Designing an antibody against a Pcc1-like subunit

How does an antibody grip a surface that mixes greasy side chains, charged groups and exposed backbone? Burying the grease is generally favorable, but polar groups stripped of water need new partners. That is the problem posed by our site on the KEOPS complex Pcc1-like subunit from Thermoprotei.

Target sequence: MGSTEAGSHLEITLELGDEAMARATYRALVAEAVPRLRGVRAYVDLQGRALKLRVEAPDLRALRAASNSLIKLTYLALKVLESLVRGVGGSS

Starting antibody Fv: VH: DVKLVESGGGLVKPGGSLKLSCAASGFTFEYHAMSWVRQTPEKRLEWVAIIRQFTGETYYSDSVKGRFTISRDNAKNTLYLQMSSLKSEDTAMYYCTRNPPAVGIVGYFQYWGQGTSVTVSS VL: DIQMTQSPASLSASVGETVTITCRASGNINYYLAWYQQKQGKSPQLLVYNTFFRADGVPSRFSGSGSGTQYSLKINSLQPEDFGSYYCQHDNSLPWTFGGGTKLEIK

Co-folded model of the target and the binder:
């Protein structure tokens, strides 16, 4: 019997505060060098204020590692952008 | 609907030049890497070049490196291939293709145009 | 450079049959393999990418499998619209290369 394995994927949708923030985060993710795991793909798509993150992997261990990396990168990008907006706007 | 329409093909003599265009619609052009893929008369498929979204990084197959230049105009939703020093082995159907919105360089081709024919002959 | 070898080069089958097309890489391609269908007189269309994943709109009778250097496309219960040529392609490393194709003909 041949392999019946299907690859695994994870999708995360982030609704951000506005389209400018979403676009800035998207550009940051596309421009970043993300460590590649063998057999893994990471995707980032933008629809208005929504960032759609997708990770595909051949197994669950690879999926977990790649997803954690992409989420961490996204979080860091958002924190930097949030810091810039807060520093300029001065809202408390 | 994603639509890719190539143009600019034709008959050209060896050593000549030709510029291909691809009009894109039905998606946000600037968010995708774009590629050219060609099919020889023997029906072999060959990747030619890719240009990334945003960064504009380009990569070429060895067979065309130094002779072809891929470029894009995001304001016009148009992909280009400037070909020069053309050889008979460049004779092929040239397809405009869209790559996925990936992080990094990803070389599978989601959508294909109908192609434009290039013939290099004496 | 990684070479892709498809087999068989041509295949005859009847509507309703199940067929398997194989693709062998000269080196490990780490699941980075796609399958394309090209009907007579048309451009190629993506069927399967990353070994396992069907492109949007592709029927579930198409499935991909494999690892390392050996990959397969399986077409269950062939339909009349499935006849044409099939190509595998890796994007593990530059240069990206295609297999030589498999022509699937009606018996």

Every structure and binding change here comes from computation, with no measurement to confirm it. Binder residues carry HC for heavy chain or LC for light chain and are numbered sequentially along each; unprefixed residues belong to the target. Each variant faces the incumbent, the best design so far.

Q: Does changing HC proline 100 to tyrosine retain, exceed or fall short of the starting design's predicted binding?

A: It falls short, so the start remains the incumbent. Either residue, in the third heavy-chain loop, rests against Tyr43. New contacts form nearby, but hydrogen bonds to Arg23, Tyr43 and the Gly39 backbone disappear, and these losses may outweigh the gains.

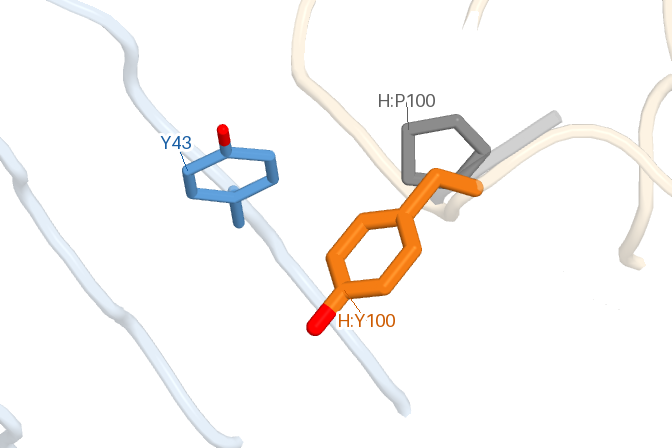
HC proline 100 to tyrosine beside Tyr43, with the old side chain gray, the new one orange and the target blue. Only one of the repeated predictions is pictured each time, with dashes for its possible hydrogen bonds; only those that persist from model to model count as bonds in the text.

Q: Any binding penalty from HC histidine 32 to tyrosine, HC valine 103 to isoleucine and HC glycine 104 to threonine?

A: None; a bonus is predicted, and all three carry forward. HC Ile103 keeps valine's contacts with Val34 and Ala42, including the backbone hydrogen bond, and also reaches Leu29 and Val44. HC Thr104 grazes Val34, while HC position 32 makes no steady contact before or after. Better filling of a hydrophobic patch is plausible, though no single substitution can claim the credit.

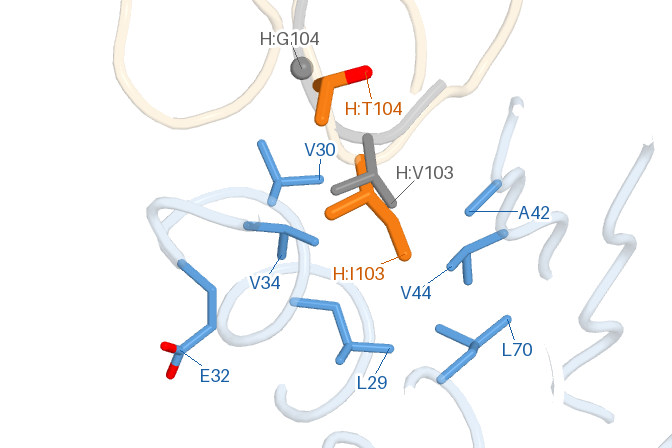
HC valine 103 to isoleucine and HC glycine 104 to threonine, near target Leu29, Val34, Ala42 and Val44.

Q: With LC phenylalanine 53 to histidine, does the binder become less sticky?

A: No, it is predicted to become stickier, and this variant is the new incumbent. The phenylalanine, in the second light-chain loop, lies against Gly7, Ser8 and Glu56; histidine has no lasting partner. The pose shifts, bringing HC Thr55 onto Ala31 and HC Ile103 onto Tyr26 and Ala33 while a few other contacts lapse. Releasing one patch may let the antibody settle better elsewhere.

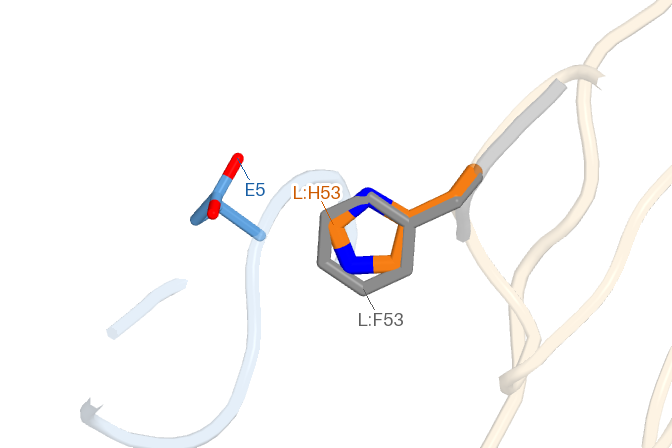
LC phenylalanine 53 to histidine near target Glu5, with the old binder laid onto the new pose.

Q: Do HC isoleucine 105 to leucine, HC tyrosine 108 to histidine and LC tyrosine 31 to glycine leave binding intact?

A: Yes, predicted binding is essentially untouched, and the incumbent stays. Leucine still meets Val34, and histidine still offers Tyr43 a ring. Glycine gives up Ala6, while HC Val106 picks up Arg41. The changes may each be mild, or they may cancel.

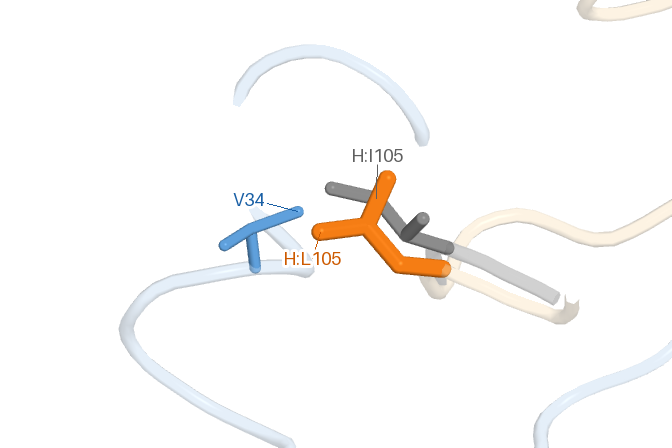
HC isoleucine 105 to leucine beside target Val34.

Q: Would one anticipate weaker binding from HC tyrosine 31 to lysine?

A: Yes, weaker binding is predicted, so tyrosine stays. From the first heavy-chain loop, it nestles against Arg23, Tyr26 and Leu46, and its backbone hydrogen-bonds to Tyr26. Lysine trades all this for a hydrogen bond to the Leu46 backbone. Losing Tyr26 and bringing positive charge near Arg23 are likely costs.

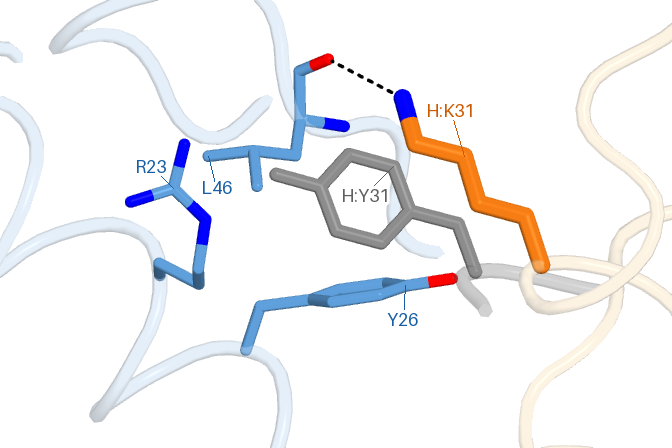
HC tyrosine 31 to lysine among target Arg23, Tyr26 and Leu46.

Q: Does HC arginine 52 to glutamate match, exceed or fall short of the incumbent's binding?

A: It is predicted to fall far short and is dropped. This arginine in the second heavy-chain loop hydrogen-bonds to the Val30 backbone. Glutamate cannot donate to a carbonyl oxygen, which may explain the loss, but the variant's pose is too uncertain to read new contacts from.

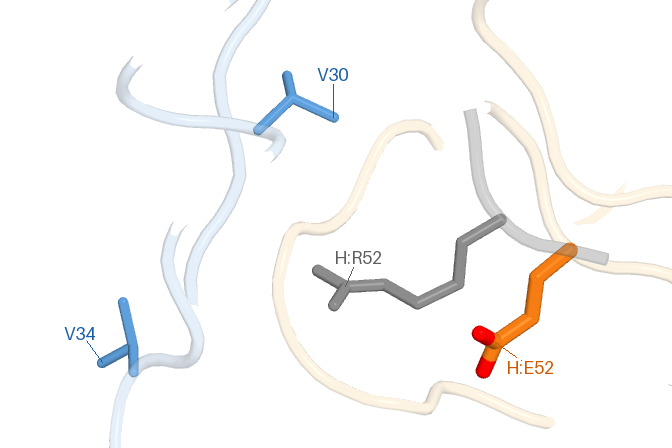
HC arginine 52 to glutamate near target Val30 and Val34.

Q: Any binding penalty from HC tyrosine 31 to glutamate?

A: None is predicted, and no bonus either, so the incumbent holds. Glutamate loses Leu46 but preserves the Tyr26 interactions and forms a salt bridge with Arg23. Compare lysine: the ring seems dispensable when its replacement keeps Tyr26 and complements the neighboring charge.

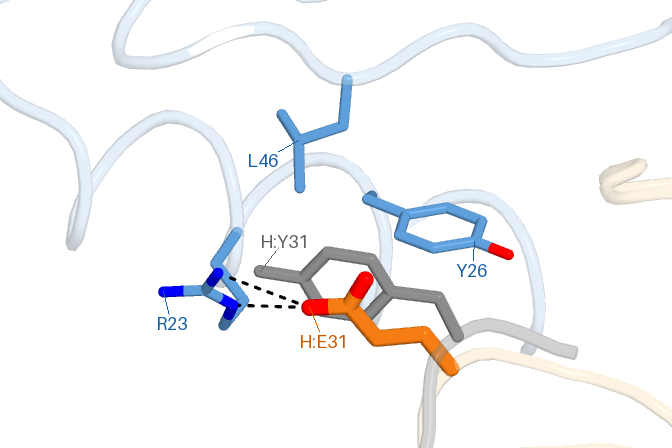
HC tyrosine 31 to glutamate among target Arg23, Tyr26 and Leu46.

Q: With HC isoleucine 105 to tryptophan, does the binder lose stickiness?

A: No, it is modelled as equally sticky, and isoleucine stays. Both touch Val34, and HC Val106 again picks up Arg41. The large ring finds no additional partner, suggesting that there is room here but little reward for filling it.

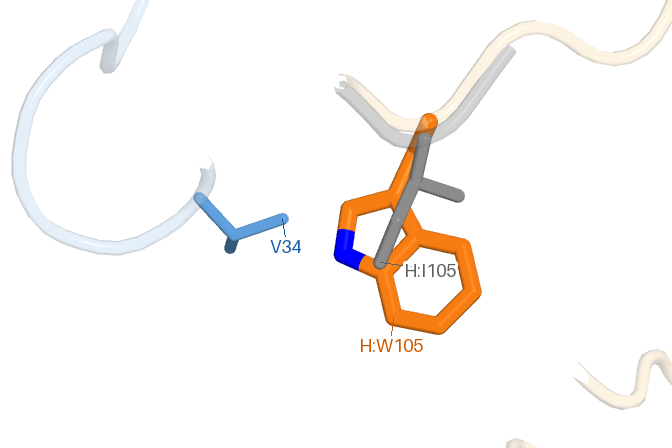
HC isoleucine 105 to tryptophan beside target Val34.

Q: Do HC isoleucine 105 to leucine, HC tyrosine 108 to tryptophan, LC asparagine 50 to proline and LC arginine 54 to leucine leave binding intact?

A: Yes, and predicted binding improves, so all four enter the incumbent. HC Trp108 keeps a ring against Tyr43 and adds a hydrogen bond to it, while HC Leu105 maintains the Val34 contact. LC Pro50 surrenders hydrogen bonds to Tyr43 and Glu56, and LC position 54 has no steady contact either way.

Elsewhere, HC Val106 meets Arg41, LC Asn30 meets Pro58, and LC Tyr32 bonds to the Gly39 backbone. Tryptophan, both aromatic and a hydrogen-bond donor, plausibly suits Tyr43, but the gain belongs to the group.

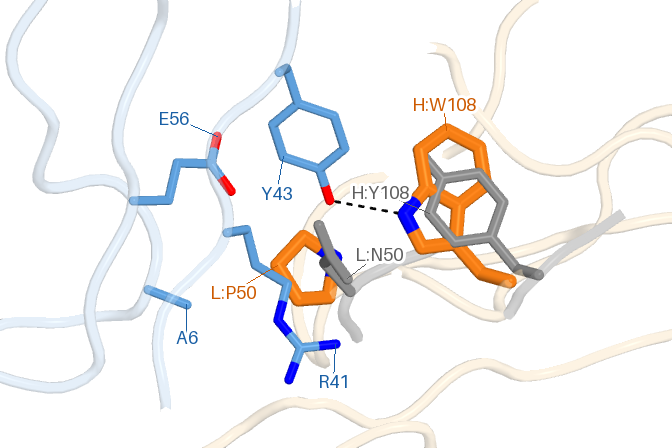
LC asparagine 50 to proline and HC tyrosine 108 to tryptophan, with target Ala6, Arg41, Tyr43 and Glu56.

Q: Would one expect LC tyrosine 49 to aspartate to weaken binding?

A: No, comparable binding is expected, and the incumbent stands. This framework tyrosine hydrogen-bonds to Arg41. The shorter aspartate makes no stable contact despite its attractive charge, so that bond appears to contribute little.

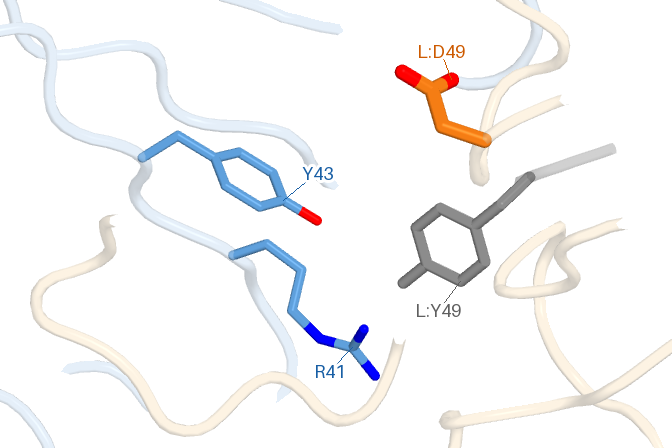
LC tyrosine 49 to aspartate near target Arg41 and Tyr43.

Q: Does HC valine 106 to asparagine retain, exceed or fall short of the incumbent's binding?

A: It retains it in the prediction, and valine stays. Asparagine lies against Arg41 and Tyr43 as valine does, adding a hydrogen bond to Tyr43, while LC Tyr31 loses Ala6. The new bond may only repay the cost of taking an amide out of water.

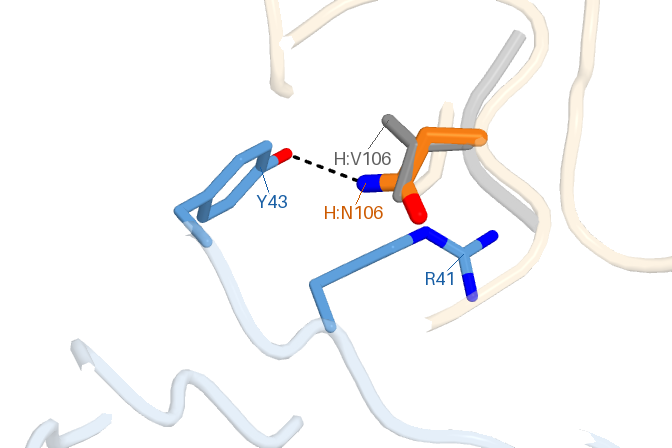
HC valine 106 to asparagine beside target Arg41 and Tyr43.

Q: Any binding penalty from HC proline 101 to alanine?

A: Neither penalty nor bonus is computed, so proline remains. Both residues pair with Val44 through a backbone-to-backbone hydrogen bond, which apparently does not need the proline ring.

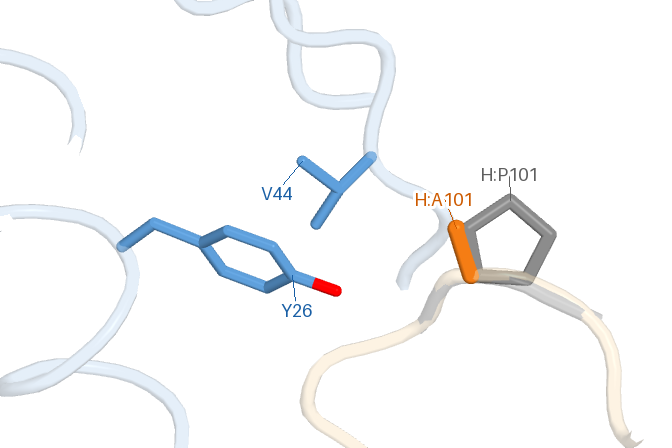
HC proline 101 to alanine near target Tyr26 and Val44.

Q: With HC proline 101 to isoleucine, LC tyrosine 31 to alanine and LC proline 50 to tryptophan, is the binder less sticky?

A: No, its predicted grip is about equal, and none carries forward. Isoleucine keeps the backbone bond and adds packing against Tyr26 and Val44; tryptophan reaches Gly7 and Glu56. However, alanine lets go of Ala6 and Pro58, and LC Tyr49 loses its bond to Arg41. Gains and losses may balance.

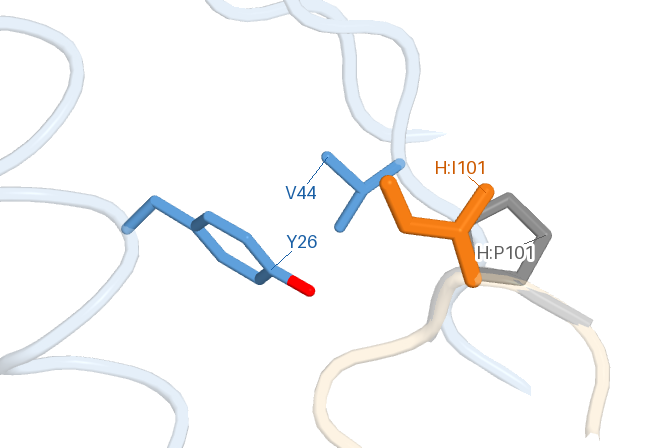
HC proline 101 to isoleucine near target Tyr26 and Val44.

Q: Do HC valine 106 to glycine, LC tyrosine 31 to tryptophan and LC aspartate 91 to glutamate leave binding intact?

A: No, predicted binding is severely impaired, and the incumbent stays. There, HC Val106 touches Arg41 and Tyr43, LC Tyr31 touches Ala6 and Pro58, and LC Asp91 forms a salt bridge with Arg41. Removing a side chain and lengthening the acid could disturb the hold on Arg41, while tryptophan could crowd its neighbors. With no reliable pose, we cannot apportion blame.

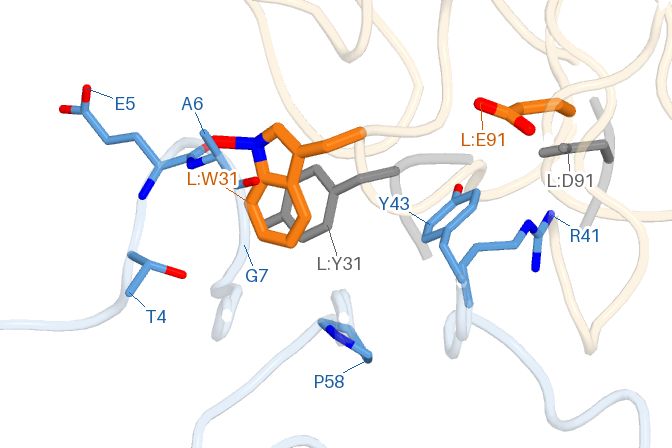
LC tyrosine 31 to tryptophan and LC aspartate 91 to glutamate, with target Ala6, Arg41, Tyr43 and Pro58.

Q: Would one anticipate weaker binding from HC tyrosine 31 to glycine, HC valine 106 to proline, LC tyrosine 31 to lysine and LC tyrosine 32 to alanine?

A: Yes, far weaker binding is predicted, and the variant is set aside. Three interface rings vanish, including LC Tyr32, which bonds to the Gly39 backbone and leans on Arg41 and Pro58. Proline may also distort the third heavy-chain loop. No trustworthy pose emerges, so the cause remains unresolved.

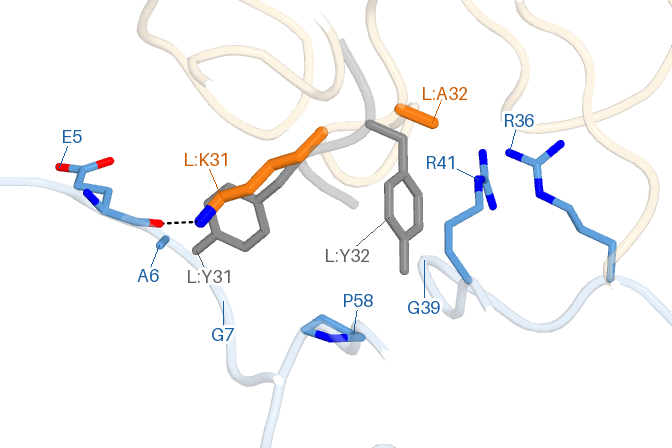
LC tyrosine 32 to alanine and LC tyrosine 31 to lysine, with target Ala6, Gly39, Arg41 and Pro58.

The best design overall carries HC Tyr32, HC Ile103, HC Thr104, HC Leu105, HC Trp108, LC Pro50, LC His53 and LC Leu54. It is predicted to bind far better than the start, with a confidently modelled interface.

Final sequence: VH: DVKLVESGGGLVKPGGSLKLSCAASGFTFEYYAMSWVRQTPEKRLEWVAIIRQFTGETYYSDSVKGRFTISRDNAKNTLYLQMSSLKSEDTAMYYCTRNPPAITLVGWFQYWGQGTSVTVSS VL: DIQMTQSPASLSASVGETVTITCRASGNINYYLAWYQQKQGKSPQLLVYPTFHLADGVPSRFSGSGSGTQYSLKINSLQPEDFGSYYCQHDNSLPWTFGGGTKLEIK

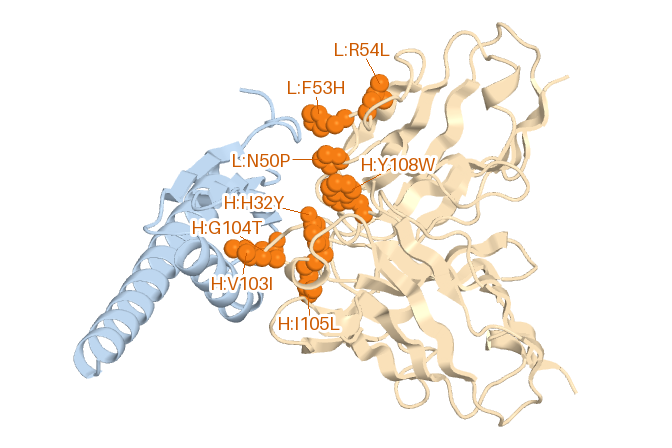
The final complex, with the target pale blue, the binder pale orange and side chains that differ from the start as orange spheres.

What, then, does this target want? The predictions favor a third heavy-chain loop that pairs its backbone with Ala42 and Val44 and sets a branched hydrophobic residue at HC 103 against the helical surface around Leu29. They also favor an aromatic donor at HC 108 beside Tyr43, though both side-chain choices succeed only as parts of groups here. Around this core, they favor arginine at HC 52 for the Val30 backbone, tyrosine or glutamate at HC 31 by Arg23 and Tyr26, and histidine over phenylalanine at LC 53. HC 101, HC 105 and LC 49 tolerate the replacements tried.

The predictions disfavor tyrosine at HC 100, lysine at HC 31 and especially glutamate at HC 52. On the less direct evidence of combined substitutions, they also favor keeping Arg41 surrounded by LC Tyr32, LC Asp91 and a compact side chain such as valine or asparagine at HC 106.